Notes on a nanobody against a WYL domain-containing protein

The site on this WYL domain-containing protein, from Bacteroidota, poses a mixed chemical problem. Acidic side chains ring a small greasy patch, and beside them runs a flexible glycine-rich loop carrying a lysine. A binder has to answer negative charge and cover hydrophobic surface within a few ångströms of each other. Every structure and every ranking in these notes is computed, and no experiment stands behind them.

Target sequence: MIALLTDAIQSQLLIEFEYDGGLRVVEPHCHGTSSKGNHVLRAYQVDGYSSTGKMGWKLYDVSKITSITVQEEKFLTLRPDYSRGDKGMVSIYHEL

Starting nanobody, the first reference: EVQLVESGGGLVQAGGSLRLSCVASGITISNRRMAWYRQPPGNERDWVATIRGDKTYYADSVKGRFTVSRDNAKNTLYLQMNSLEPEDTATYYCWDLSNRIWGQGTLVTVSS

In silico complex, binder last:
Amino acid sequence: MIALLTDAIQSQLLIEFEYDGGLRVVEPHCHGTSSKGNHVLRAYQVDGYSSTGKMGWKLYDVSKITSITVQEEKFLTLRPDYSRGDKGMVSIYHEL
Amino acid sequence: EVQLVESGGGLVQAGGSLRLSCVASGITISNRRMAWYRQPPGNERDWVATIRGDKTYYADSVKGRFTVSRDNAKNTLYLQMNSLEPEDTATYYCWDLSNRIWGQGTLVTVSS
Repeated sequence: MIALLTDAIQSQLLIEFEYDGGLRVVEPHCHGTSSKGNHVLRAYQVDGYSSTGKMGWKLYDVSKITSITVQEEKFLTLRPDYSRGDKGMVSIYHEL
Repeated sequence: EVQLVESGGGLVQAGGSLRLSCVASGITISNRRMAWYRQPPGNERDWVATIRGDKTYYADSVKGRFTVSRDNAKNTLYLQMNSLEPEDTATYYCWDLSNRIWGQGTLVTVSS
């Protein structure tokens, strides 16, 4: 999982996965460890299930991600409101 | 070039039904991830439903009332909308993320 997410972030590729029984398609920006010790992924959701119907920034618990596939589609630019050093993480494996 | 053209919108009374169509050209929609979104007046677009292969996914607000399907022979995506409510009033768009293409939209107005 760590190598897969690092590669997707570094290559700026979309990823698709199941999360809480819903399909998600996201732009992965950063992953690391939360203060609770969980592996977490900061990503901008661009398609799929949302409880509010809204796309946007999410913080995913990687342990809840299933059926993950790296897509051929790239995201060309970072989201303008993205900041390095994600405050939800005490250590970072990889970030844009 | 890829084009998506929605149709089937209109004015309907609450409790009624409509079937929306999205005719695709420039792509083959079979097995492709296709989605419906809607934009209520004065609001952002909200995700409604997705079809990917044989699987379908629905927003909580439409689950049990809406059905997404496709007809591969007609290269057409459908949204069957039943038990319509005034909150379903919106412009409905089909979406192909792979090509980042929206249709022009079709307006659905649900009167109480």

Residues are numbered sequentially along each chain as shown. On the target, the acids are Glu16, Glu18, Asp47 and Glu73, the greasy patch is Leu14, Leu23, Val25 and Val46, and the loop runs from Gly48 to Met55. In the starting model, binder Trp47 and Asp60 sit on the loop at Tyr49, and binder Asp46 pairs with target Lys54.

The first mutant is R33N/S98A. In the reference, binder Arg33 in CDR1 forms a salt bridge with target Glu16, packs against Val25 and hydrogen-bonds to Gln71, while binder Ser98 in CDR3 hydrogen-bonds to target Glu73. Predicted binding is strongly reduced, and the model finds no reliable placement for either new side chain. Asn is neutral and cannot replace the salt bridge, which probably contributes, though the pair does not separate the two effects.

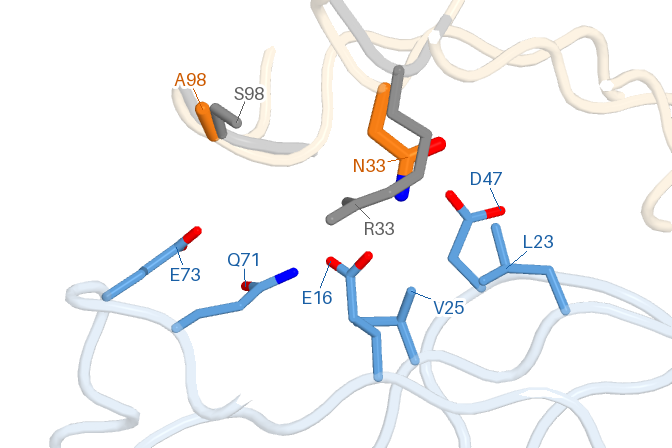
Close-up of R33N/S98A, with the old side chains in gray, the new ones in orange and target residues, including Glu16, Val25 and Glu73, in blue. Throughout, dashed lines are the polar contacts of just the one model drawn; a bond that most other predictions lack is treated as absent in the text.

Next comes Y57N/R100S. Binder Tyr57 in CDR2 hydrogen-bonds to target Glu18 and lies against Glu18 and Leu23; binder Arg100 in CDR3 hydrogen-bonds to the backbone of target Lys74. The mutant ranks far lower than the reference, again without a dependable pose. Asn has no aromatic ring to cover Leu23, a likely part of the loss, but the Arg100 change may matter as much.

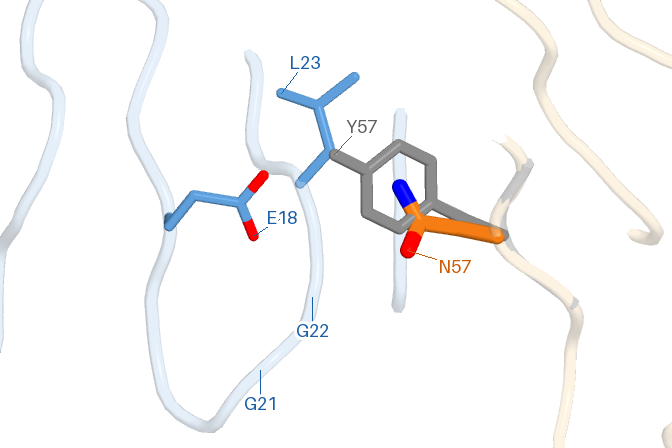
Close-up of Y57N laid onto the earlier design's pose, with target Glu18, Gly21, Gly22 and Leu23.

Y57F/S98R changes the same tyrosine, with its Glu18 and Leu23 contacts, and the serine that hydrogen-bonds to target Glu73. It is a poorer predicted binder than the reference. Phe57 still covers target Leu23 but no longer hydrogen-bonds to Glu18, and Arg98 only grazes Glu73. Binder Thr50 picks up a hydrogen bond to target Asp47, while binder Leu97 loses its contact there. The missing hydroxyl of Phe is a plausible cause, with the share of Arg98 unknown.

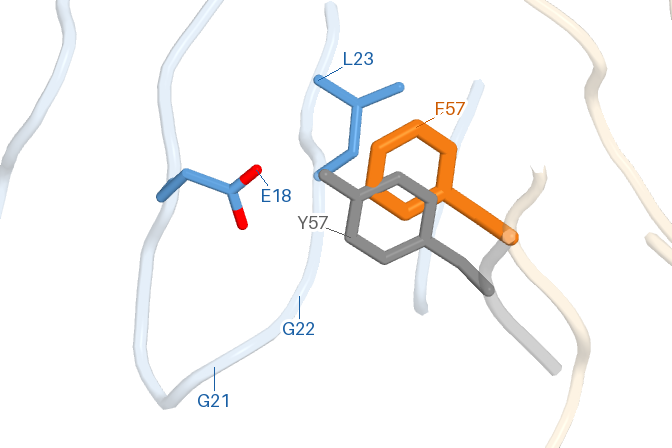
Close-up of Y57F, with target Glu18, Gly21, Gly22 and Leu23.

In R33F/L97Y, the first substitution replaces the arginine that engages target Glu16, Val25 and Gln71. The second replaces binder Leu97 in CDR3, which packs on target Val25, Val46 and Asp47. The combination is computed to be very unfavorable, and neither aromatic side chain is placed with confidence. Phe carries no charge to offer Glu16, which may explain some of the drop.

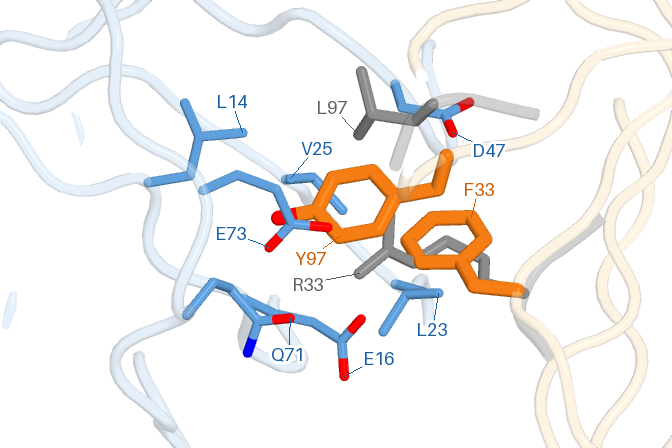
Close-up of R33F/L97Y laid onto the earlier design's pose, with target residues including Glu16, Val25, Asp47 and Glu73.

R32K concerns a binder CDR1 residue, Arg32, that has no steady contact with the target. Predicted binding is improved, and this mutant becomes the reference. Lys32 makes no steady contact either. The model instead shows neighboring Arg33 gaining a salt bridge with target Asp47 and Tyr57 packing on target Gly22. The substitution keeps the positive charge, and why it helps is not evident from its own contacts.

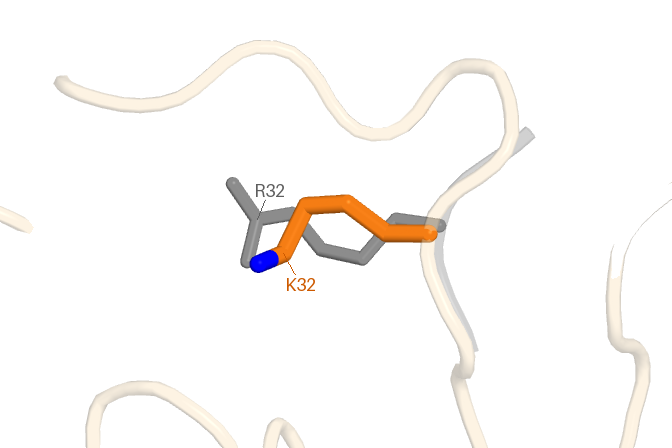
Close-up of R32K, with no target residue close enough to be drawn.

Y57W is now made alone. Tyr57 in the new reference hydrogen-bonds to target Glu18 and packs on Glu18, Gly22 and Leu23. The mutant underperforms in silico. Trp57 keeps the Glu18 hydrogen bond and packs on Glu16 and Leu23, but the surroundings shift: binder Arg33 loses target Asp47, binder Asp46 loses Lys54, and binder Arg52 no longer packs on Glu16. New contacts from Thr50, and from Arg100 to target Glu27, do not make up for this. The larger ring may crowd its neighbors.

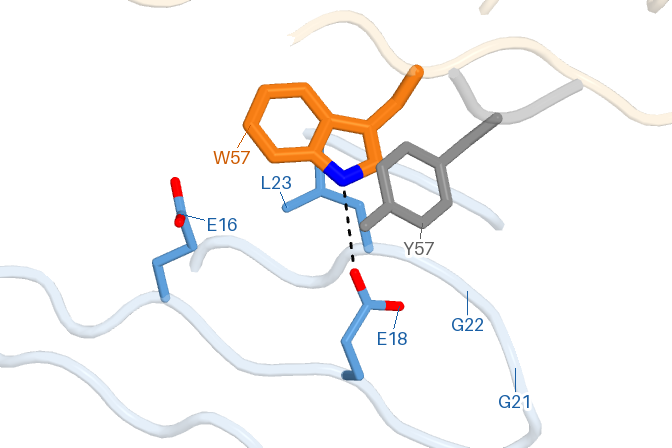
Close-up of Y57W, with target Glu16, Glu18, Gly21, Gly22 and Leu23.

R33N is also tried alone. Arg33 in the reference forms salt bridges with target Glu16, Asp47 and Glu73, packs on Val25 and hydrogen-bonds to Gln71. The mutant ranks far lower, with no trustworthy pose for Asn33. Here the loss belongs to this substitution, and the likely reason is the removal of a positive charge from among three acids.

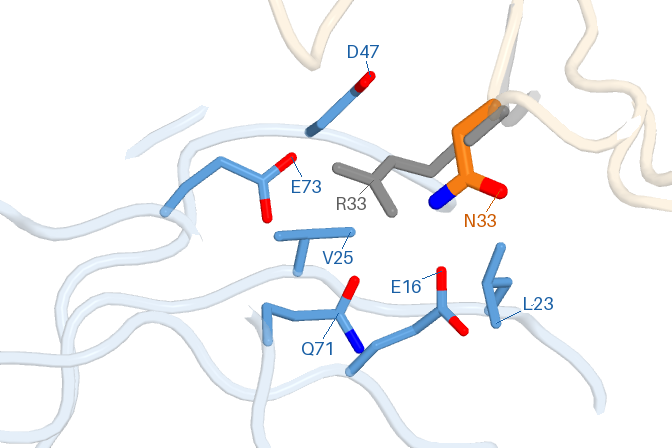
Close-up of R33N laid onto the earlier design's pose, with target residues including Glu16, Val25, Asp47, Gln71 and Glu73.

Y57H/S98Y replaces Tyr57, with its Glu18, Gly22 and Leu23 contacts, and Ser98, which hydrogen-bonds to and packs on target Glu73. Predicted binding falls sharply. His57 touches only target Leu23, and Tyr98 finds no steady partner. Binder Arg33 loses Asp47, Asp46 loses Lys54, and Trp47 loses its backbone pairing with target Gly53. The lost hydrogen bond to Glu18 fits the result, but the two substitutions cannot be told apart.

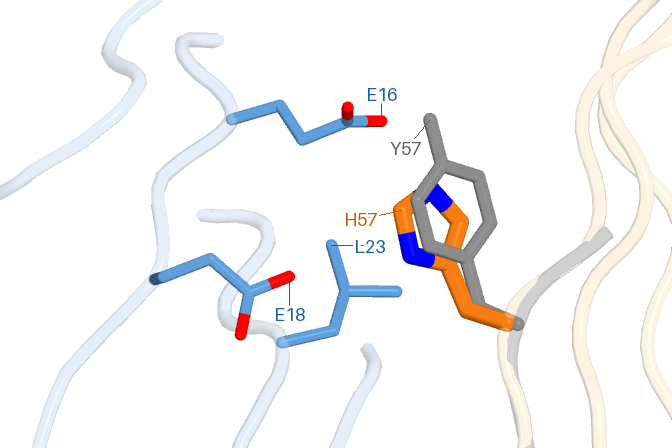
Close-up of Y57H, with the old binder laid onto the new pose and target Glu16, Glu18 and Leu23.

Y57W/L97I pairs the tryptophan with a change at Leu97, which in the reference packs on target Leu14, Val25, Val46 and Asp47. The mutant ranks lower. Trp57 packs on target Glu16 and Leu23 without the Glu18 hydrogen bond, and Ile97 keeps only Val46 and Asp47. Y57W alone already ranks below this reference, so the cost of Ile97, greasy but differently shaped, remains open.

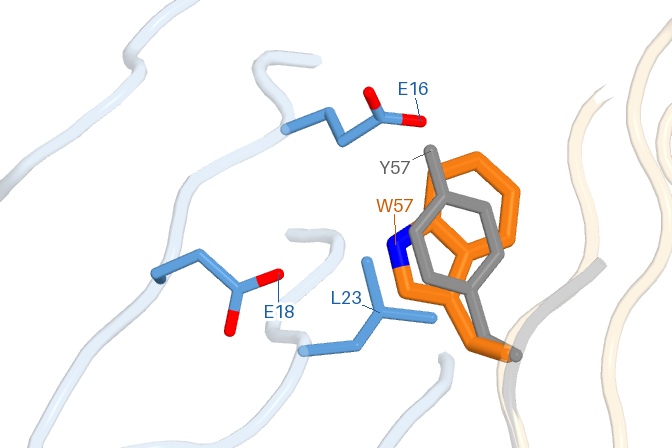
Close-up of Y57W, with the old binder laid onto the new pose and target Glu16, Glu18 and Leu23.

S98N is a single substitution at the serine that hydrogen-bonds to and packs on target Glu73. It is computed to be highly unfavorable, and Asn98 has no settled position. Asn is also polar and uncharged, so the contacts do not explain so large a drop.

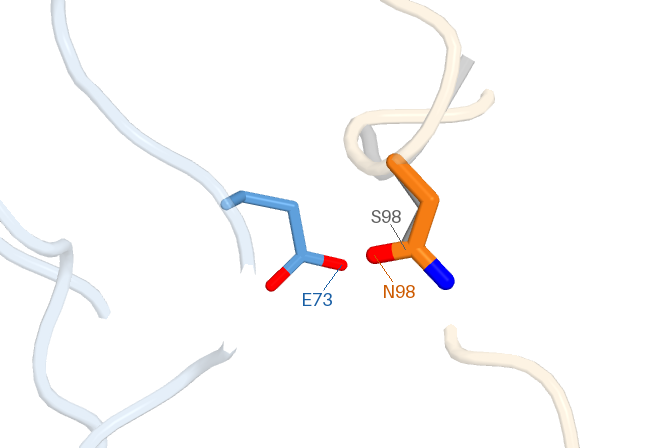
Close-up of S98N, with target Glu73.

Y57W/S98A removes both the tyrosine at target Glu18, Gly22 and Leu23 and the serine at Glu73. Predicted binding is essentially unchanged, and the reference stays. Trp57 packs on target Glu16 and Leu23 and keeps its Glu18 hydrogen bond; Ala98 merely brushes Glu73. Since Y57W alone ranks lower, Ala98 may offset some of that cost, although the contacts do not show how.

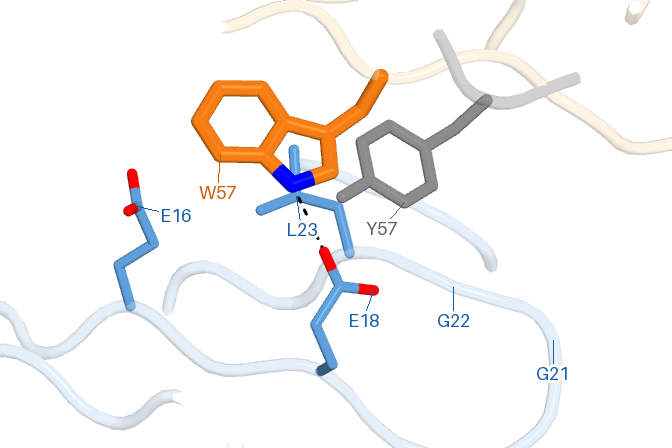
Close-up of Y57W, with target Glu16, Glu18, Gly21, Gly22 and Leu23.

R100E reverses the charge on binder Arg100, which in the reference only lightly touches target Leu14 and Lys74. The mutant is a far poorer predicted binder, and Glu100 is not confidently placed. A negative charge near acidic Glu73 is a likely source of repulsion, despite Lys74 close by.

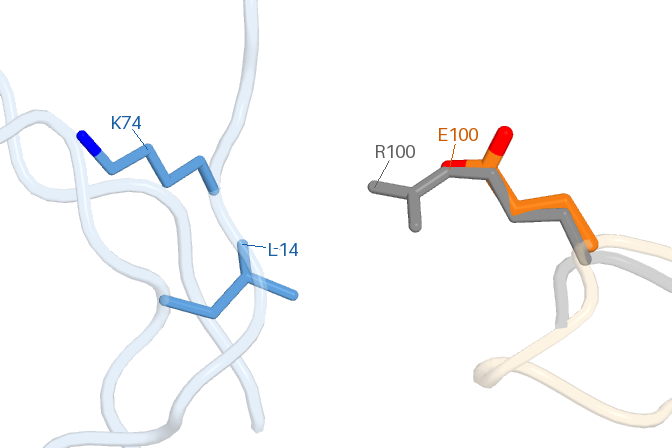
Close-up of R100E, with target Leu14 and Lys74.

R52K/S98E changes binder Arg52 in CDR2, which packs on target Glu16 and Leu23 and forms a salt bridge with Glu16, together with Ser98 at Glu73. The mutant outperforms the reference in silico and replaces it. Lys52 keeps all the contacts of Arg52, as its matching charge allows. Glu98 scarcely meets Glu73, and binder Arg33 gives up its contacts with target Gln71 and Glu73. The contacts do not account for the gain, nor say which substitution brings it.

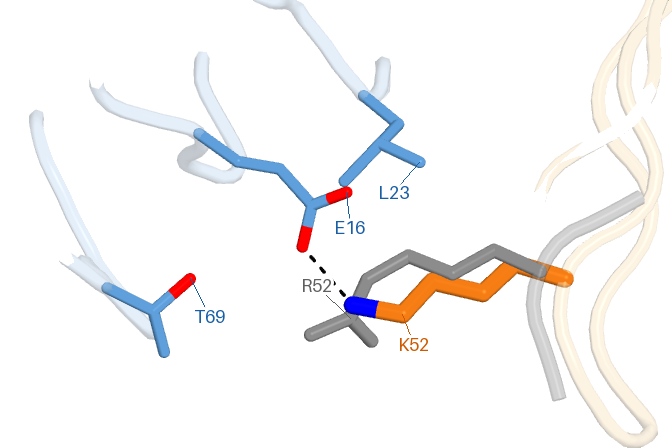
Close-up of R52K, with target Glu16, Leu23 and Thr69.

Y57W is repeated on this new reference, where Tyr57 again holds target Glu18, Gly22 and Leu23. It ranks lower. Trp57 keeps the Glu18 hydrogen bond and the Leu23 packing, but binder Arg33 loses target Asp47, Asp46 loses its packing on Gly53, and Lys52 turns from packing on Glu16 to a hydrogen bond with Gln71. Crowding by the larger ring would again fit.

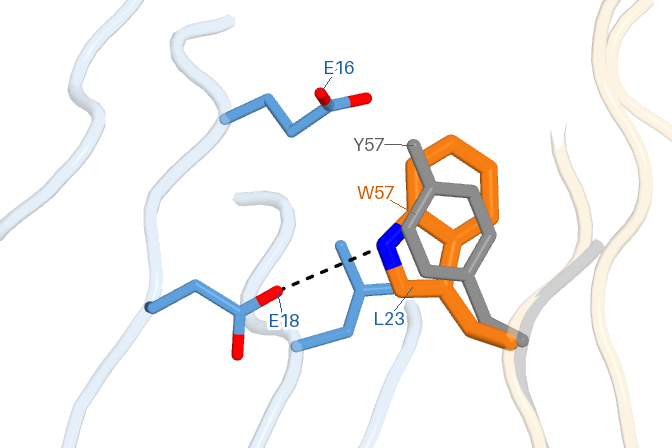
Close-up of Y57W, with the old binder laid onto the new pose and target Glu16, Glu18 and Leu23.

L97A/E98D shortens two neighbors in CDR3: Leu97, packed on target Val25, Val46 and Asp47, and Glu98, which barely meets Glu73. Predicted binding is greatly reduced, and neither residue is reliably placed. Ala offers much less greasy surface to the valines, a probable contributor, though Asp98 may also play a part.

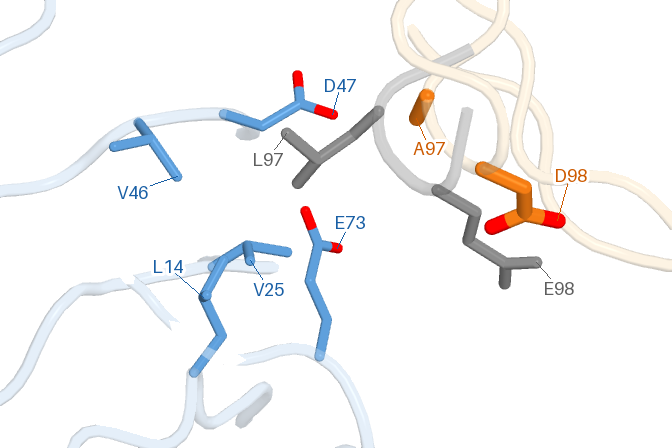
Close-up of L97A/E98D, with target Leu14, Val25, Val46, Asp47 and Glu73.

K52R/Y57W restores arginine at 52, where Lys52 packs on target Glu16 and Leu23 and pairs with Glu16, and replaces Tyr57 at Glu18, Gly22 and Leu23. The mutant is computed to be unfavorable against the reference. Arg52 keeps the salt bridge but not the packing, and Trp57 holds target Glu16, Glu18 and Leu23. Binder Arg33 regains Gln71 and Glu73 but loses Asp47, and Asp46 loses Gly53 and Lys54. Y57W alone also ranks lower here, so no separate cost can be assigned to Arg52.

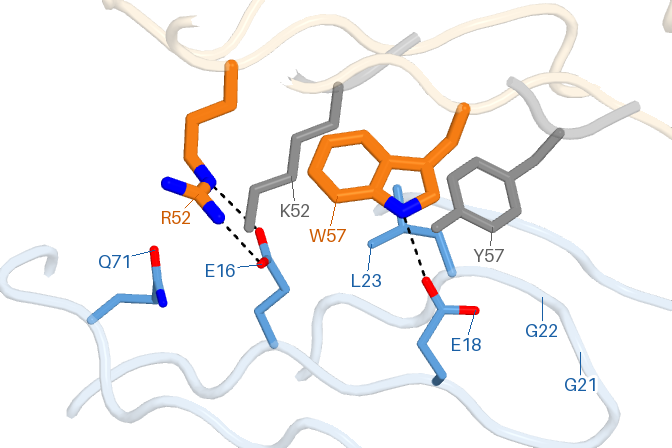
Close-up of K52R/Y57W, with target residues including Glu16, Glu18, Leu23 and Gln71.

The reference left standing is the best design overall. It carries R32K, R52K and S98E, and it ranks far above the starting nanobody in silico, with moderate confidence in its modelled interface.

Best design: EVQLVESGGGLVQAGGSLRLSCVASGITISNKRMAWYRQPPGNERDWVATIKGDKTYYADSVKGRFTVSRDNAKNTLYLQMNSLEPEDTATYYCWDLENRIWGQGTLVTVSS

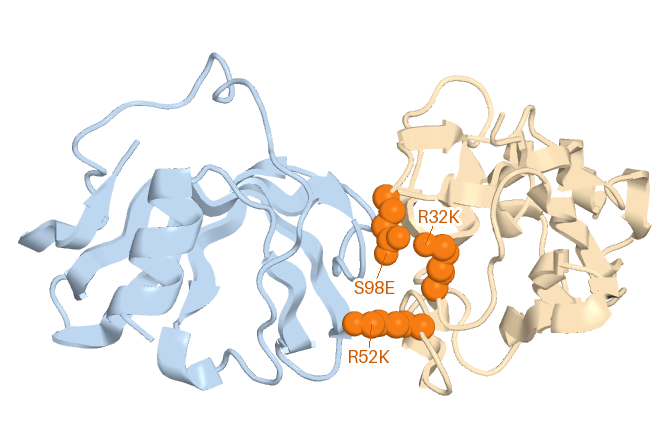
The whole final complex, with the target in pale blue, the binder in pale orange and the side chains that differ from the start as orange spheres.

The predictions favor a binder that brings positive charge to this target's acids. Arg33 is the clearest case: Asn alone is costly there, and Phe fares badly in company. Position 52 suits a lysine or arginine that can pair with target Glu16; Lys belongs to the best design, but its benefit is never isolated from S98E. Position 100 should not be made acidic, and in the final model Arg100 forms a salt bridge with target Glu73. Position 57 favors Tyr, which joins a hydrogen bond to Glu18 with cover for Leu23. Trp alone ranks lower on both references where it is tried, and Phe, His and Asn do no better in their pairs. Position 97 appears to want Leu against Val25 and Val46, though Ile, Tyr and Ala are tested only alongside other changes. Position 98 is harder to read: Asn alone is strongly disfavored, while Glu appears in the best design without a contact that explains it. Lys32 shows that a residue without steady target contact can still shift the prediction.